The target is an ABM domain-containing protein: MTKKIRFWAEYDVKPGCIDQLREVVQQQSRWAEDGEPGSLAMNWYLSPDGSRLYTFATEEDMDATWFHSKRWSENPFAEPFGELVETRRMCMYGPIDDKYKELMSKAGIEIEYFEWLTGFDRQTN

The starting binder is a nanobody, numbered sequentially along its chain: QVQLVESGGGLVQAEGSLRLSCLVSGDTYGYFFMGWYRQAPGKQREFVARISLLEFPVYADSVRGRFTISKDNSKKTLYLQMGSLQPEDTAVYYCRLIQNGGYWGQGTQVTVSS

Predicted complex (target, then binder):
């Protein structure tokens, strides 16, 4: 059983915002990479027409997930990002704490949760 | 489809207190980045306070120690408790939902008399 927690989100992108979006998302990604060592991956994907943005991220465990969530509450790029997108869906995968789920539910955040069934992560040097 | 409705503005004497409320409707992904902004006559809109998912507040230097932001997620309501009010706090105060399209309320007038 893996301890890893994965996060998926889907966003609609406002028309005419692609250059601003690329800049802000790059800033957010670097900010996470520089300050969140337990965030093993954070990748952002844009649809060919630029109207849909997706993110897929991996935390090494639930402690890293809590650290990311606390740190992200102070994200200096939250305002410029939020002006460019609307959230359509959020999913989390893995052994998520009930306390974390309760916090999200109380905040009115609709997250689809999925238990780990099976799989592997191939190690690379 | 998010709507923000401010209330609680009015006329108050210097050193007085006022509590603003903002009711949020329509969004199913929660209200975890929200804030208050204000615009005085002839000035640009400026940041006052914001609050995150984990309810960590951030304040502009000019209001720190005097204002308190909070929210009640079960009521979908953001609050701003304003104390030790001064005439320079006179402005239209706007509620904002930051994370999803940057939605704004219509504003509520706060007037602080000397």

All structures and binding outcomes here come from computation, not measurement.

## Trial 1: G101Y

We begin in the binder's CDR3, where Gly101 hydrogen-bonds through its backbone to target Lys14, Gly82 and Val85. G101Y is predicted to be neutral, so the starting design remains our reference, the best so far. Tyrosine adds packing against target Val13, Lys14 and Leu84 through Glu86, perhaps offset by losing the Lys14 bond and one between binder Tyr103 and target Glu86.

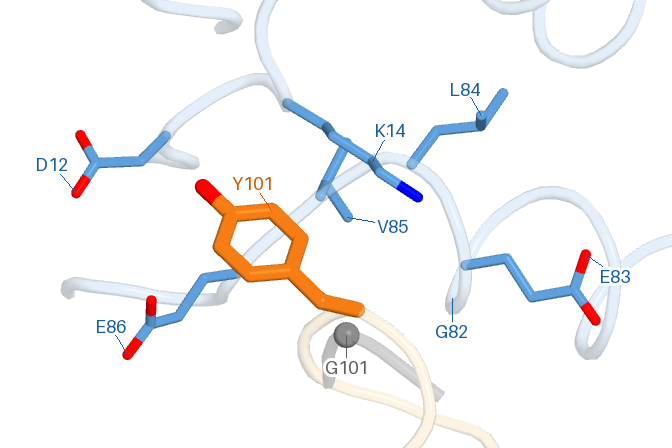
G101Y, with the old residue gray, the new one orange, and target residues including Lys14, Gly82 and Val85 blue. These views use one predicted model apiece and draw its polar contacts as dashes; the text counts only contacts that most of the models share.

## Trial 2: L53I

In CDR2, Leu53 rests against target Met104 and Ile109. L53I underperforms in silico. No reliable binding pose emerges, so contacts cannot tell us why moving a methyl branch matters here.

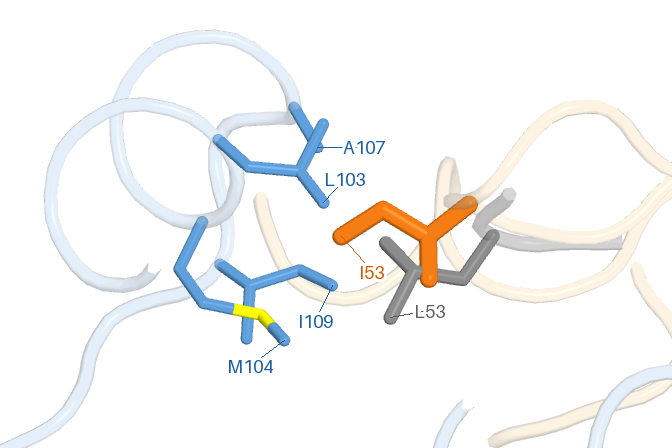
L53I beside target Met104 and Ile109.

## Trial 3: G101A

Back at binder Gly101, with its backbone bonds to the target, G101A adds just a methyl group. The predicted effect is negative, and the pose is uncertain. Simple crowding seems an unlikely cause, since the much larger tyrosine is tolerated.

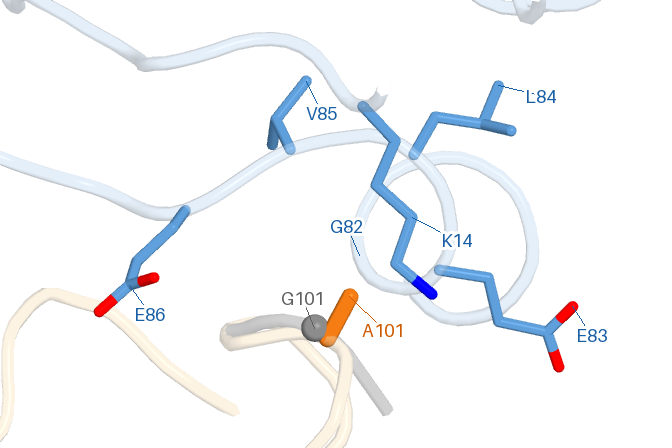
G101A near target Lys14, Gly82 and Val85.

## Trial 4: F56I and G101Y

Now G101Y, at that backbone-bonded glycine, is paired with F56I in CDR2, where Phe56 has no consistent target contact. The pair is predicted to be beneficial and becomes the reference.

Ile56 lies against target Lys70 and Ser73. Tyr101 covers target Lys14 and Leu84 through Glu86 and bonds to the Asp12 backbone, while binder Asn100 gains a backbone bond to target Val85. Since G101Y alone is neutral, the gain depends on F56I, possibly because isoleucine fits better against the target helix.

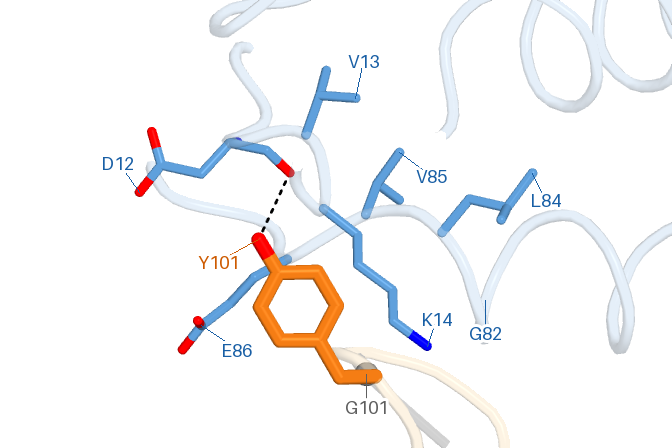
G101Y among target Asp12, Lys14, Val85 and Glu86.

## Trial 5: Y101G

Y101G keeps binder Ile56 but removes the ring lying across target Lys14 and Leu84 through Glu86. The calculation disfavors it. Glycine still makes backbone bonds, but the ring's packing disappears, and binder Asn100 lets go of target Val85 and Glu86. So tyrosine appears to contribute once Ile56 is present.

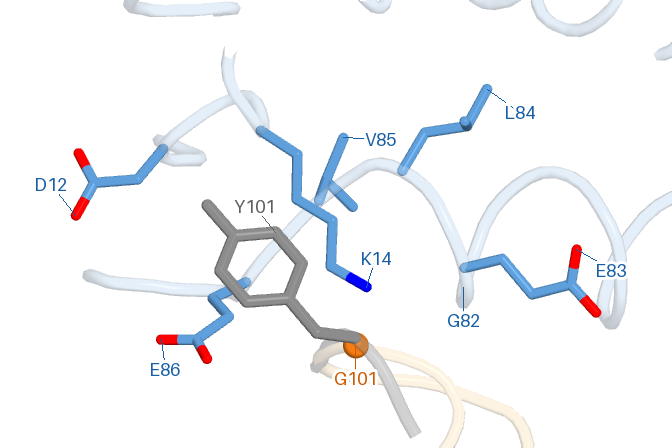
Y101G with target Lys14, Leu84, Val85 and Glu86.

## Trial 6: I56R and I98L

Next, I56R changes the binder's contact with target Lys70 and Ser73, and I98L changes a CDR3 contact with target Glu79. Together they are predicted to be strongly deleterious. Arginine might be repelled by Lys70, but we have no dependable pose and cannot separate the edits.

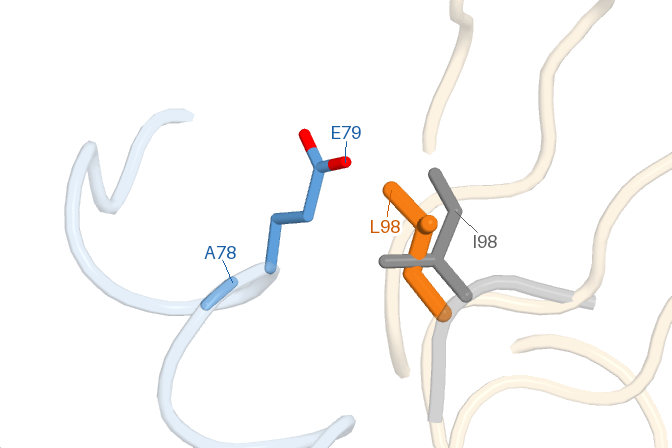
I98L near target Ala78 and Glu79.

## Trial 7: R96Y

Arg96, in CDR3, forms a salt bridge with target Glu83. R96Y has a negative predicted effect. Tyrosine hydrogen-bonds to target Glu79 instead, and binder Asn100 loses contact with target Val85 and Glu86. Despite new contacts elsewhere, a neutral ring probably serves this acidic patch less well than a positive charge.

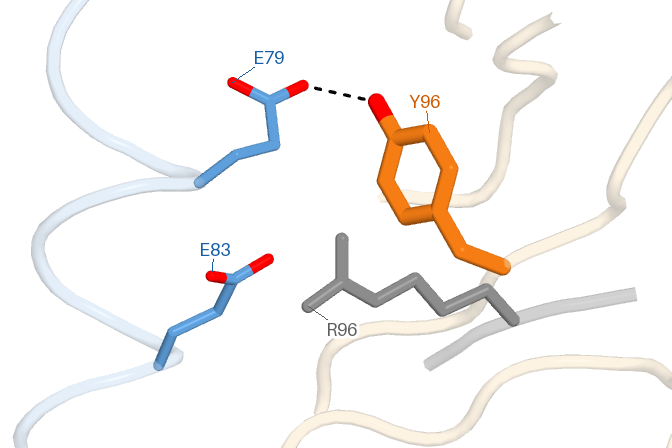
R96Y beside target Glu79 and Glu83.

## Trial 8: R96F

R96F replaces the same salt-bridging arginine with a ring lacking the hydroxyl. This design underperforms the reference in silico. Phenylalanine leans on target Glu79, with the same losses at binder Asn100. Both rings give up the Glu83 bridge, which suggests that charge matters.

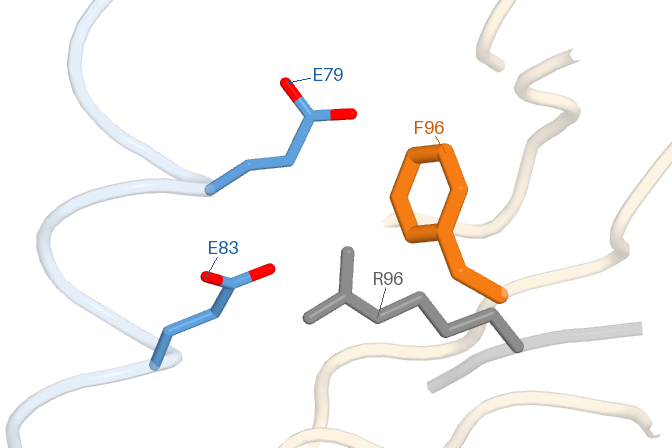
R96F beside target Glu79 and Glu83.

## Trial 9: S52E and N100H

Ser52 in CDR2 hydrogen-bonds to target Ser73, while Asn100 in CDR3 bonds to the backbone of target Val85 and Thr87. Combining S52E and N100H is heavily disfavored by the calculation. The complex has no trustworthy pose; both sites may need small polar residues, though either edit could be responsible.

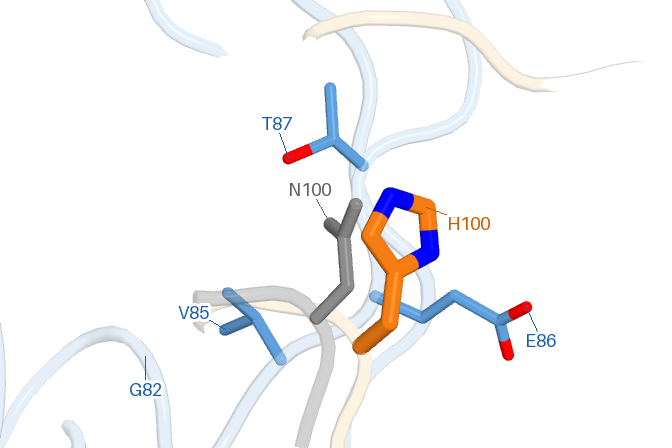
N100H alongside target Val85, Glu86 and Thr87.

## Trial 10: F32S

Turning to CDR1, F32S replaces a phenylalanine that makes no persistent target contact. The predicted effect is strongly negative. Serine only grazes target Ala107 and Ile109, while target Ser73 loses its hydrogen bond to binder Ser52 and its packing with binder Ile56. The ring may help hold the binding loops in shape.

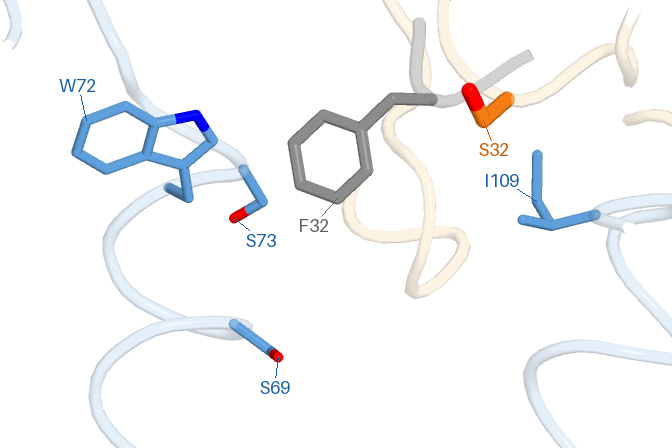
F32S with target Trp72, Ser73 and Ile109.

## Trial 11: Y29E and Y31F

Also in CDR1, Tyr29 spans target Thr87 through Met90 and Glu110, whereas Tyr31 just brushes target Ile109. Y29E with Y31F is predicted to be neutral, and neither is kept. Glu29 sits near the like-charged target Glu110. New contacts from binder Arg50 and Val58 may compensate, but the result has no clear structural explanation.

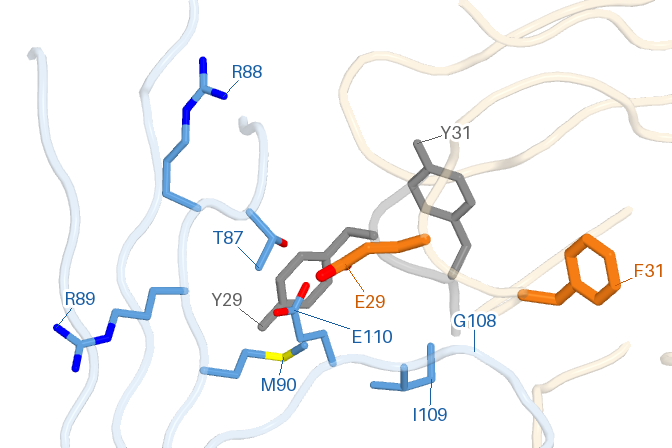
Y29E and Y31F near target Thr87 through Met90, Ile109 and Glu110.

## Trial 12: Y29V

Y29V alone replaces that broadly packed tyrosine, which also bonds to the backbone of target Met90 and Glu110. It is predicted to be deleterious. Valine reaches target Thr87 and Arg88 and makes a backbone bond to Glu110. Reduced packing is at most part of the story, because the previous trial also removes the ring.

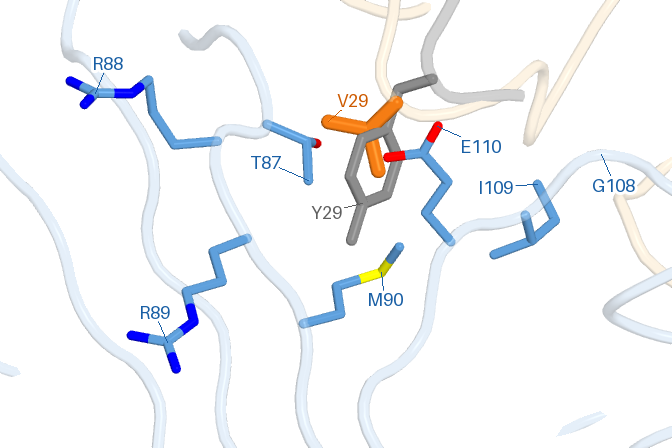
Y29V near target Thr87, Arg88 and Glu110.

## Trial 13: Q99Y

In CDR3, Gln99 makes only glancing contact with target Gly82. Q99Y outperforms the reference in silico, and we carry it forward. Tyrosine hydrogen-bonds to target Trp72, nestles against Ala78, Phe81 and Gly82, and pairs its backbone with that of Thr87. Filling this largely nonpolar site probably outweighs the contacts lost elsewhere, including those of binder Tyr37 and Ile98 with target Glu79.

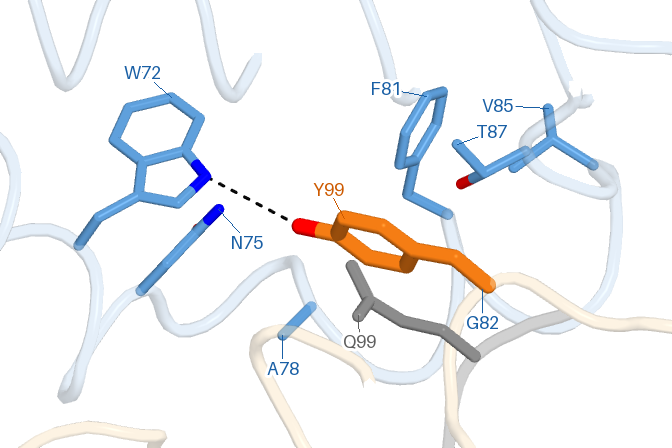
Q99Y among target Trp72, Ala78, Phe81 and Thr87.

## Trial 14: I56N and Y99R

I56N replaces the isoleucine against target Ser73, and Y99R replaces the ring bonded to target Trp72. The pair underperforms by a wide margin in silico. Asn56 hydrogen-bonds to Ser73, and Arg99 still meets target Phe81 and Gly82, but Trp72 loses both its hydrogen bond and its packing with binder Phe32. Those losses plausibly matter, although neither edit is tested alone.

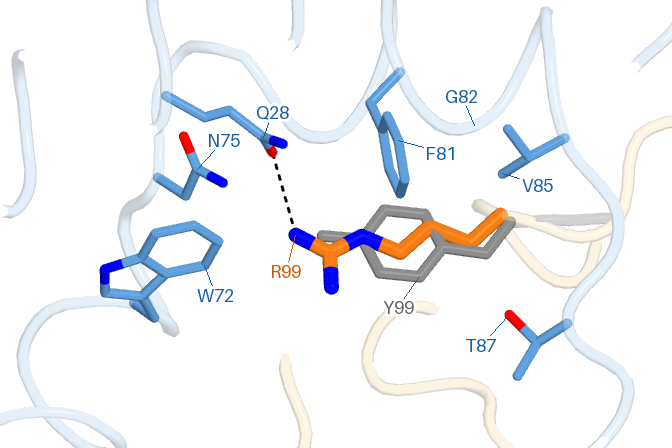
Y99R among target Trp72, Phe81, Gly82 and Thr87.

## Trial 15: V58K

Val58 in CDR2 sits against target Glu74. V58K has a neutral predicted effect, leaving the reference unchanged. Lysine forms a salt bridge with target Glu79, which may only repay the lost packing and the cost of taking a charge away from water.

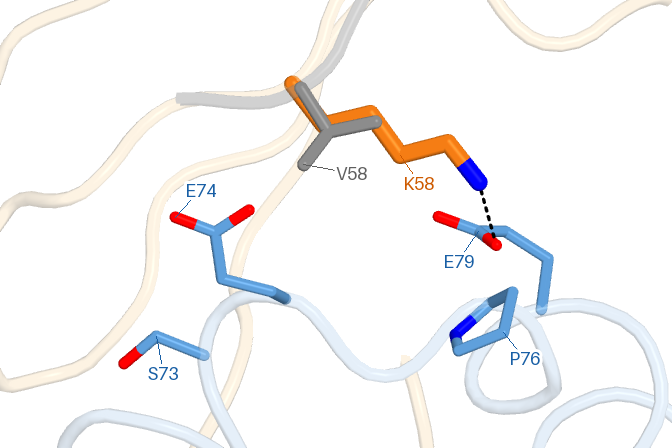
V58K with target Glu74 and Glu79.

## Trial 16: L53I

We return to L53I, with binder Leu53 now touching target Leu103, Met104 and Ile109. This time the edit is favored by the calculation and joins the reference. Isoleucine trades Leu103 for target Ala107, and binder Arg50 gains packing against target Ala78. Why the reversal from trial 2? Perhaps the intervening edits seat the binder so that isoleucine's shape suits this hydrophobic patch.

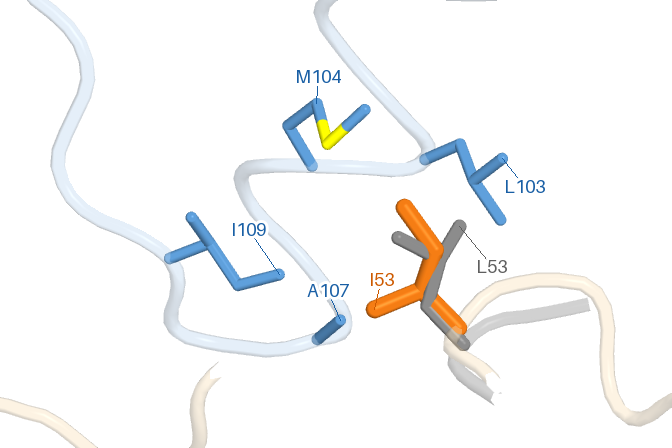
L53I against target Leu103, Met104, Ala107 and Ile109.

## Trial 17: T28N

Thr28 in CDR1 skims target Gly108 and Glu110. T28N is predicted to be neutral and is not kept. Asparagine stays just as peripheral, which probably explains the result, even though binder Gly30 gains a backbone bond to Gly108.

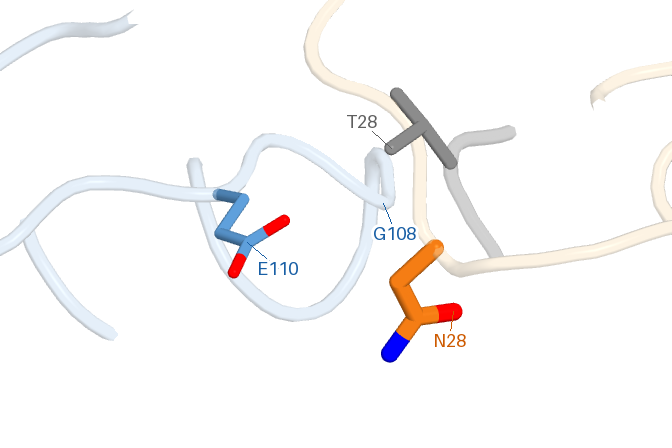
T28N near target Gly108 and Glu110.

## What the predictions favor

The best design comes from trial 16 and carries L53I, F56I, Q99Y and G101Y. It far outperforms the start in silico, with a confidently modelled interface.

Here is its sequence: QVQLVESGGGLVQAEGSLRLSCLVSGDTYGYFFMGWYRQAPGKQREFVARISILEIPVYADSVRGRFTISKDNSKKTLYLQMGSLQPEDTAVYYCRLIYNYGYWGQGTQVTVSS

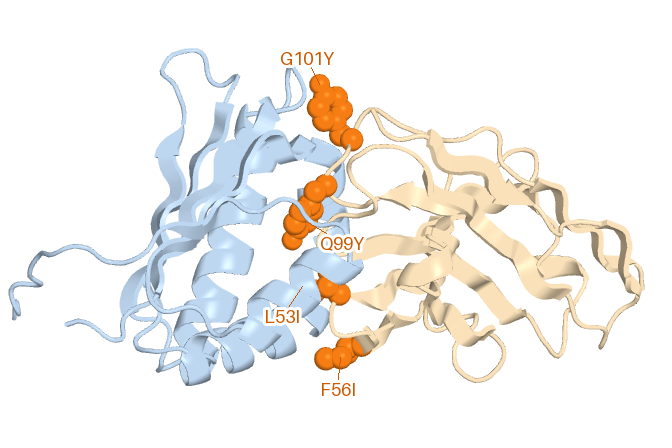
The final complex, with the target pale blue, the binder pale orange and the changed side chains as orange spheres.

So what does this target want? In CDR3, the predictions favor tyrosine at 99, reaching target Trp72 and Phe81, and arginine at 96, pairing with target Glu83. Binder Asn100 and Tyr101 make backbone bonds to the target strand at Val85, with the ring adding packing around Lys14.

In CDR2, they favor isoleucine at 56, against the target helix around Ser73, and, with the other edits present, isoleucine at 53, against target Met104 and Ile109. Binder Ser52 supplies a small hydrogen-bonding partner for Ser73. In CDR1, they favor keeping the ring of Phe32, which ends up against target Ser69, Trp72 and Ser73.

They argue against giving the binder aromatics at 96, serine at 32, valine at 29, or glycine or alanine at 101. The pairs I56R with I98L, S52E with N100H, and I56N with Y99R are also strongly disfavored, though each member's share remains unknown.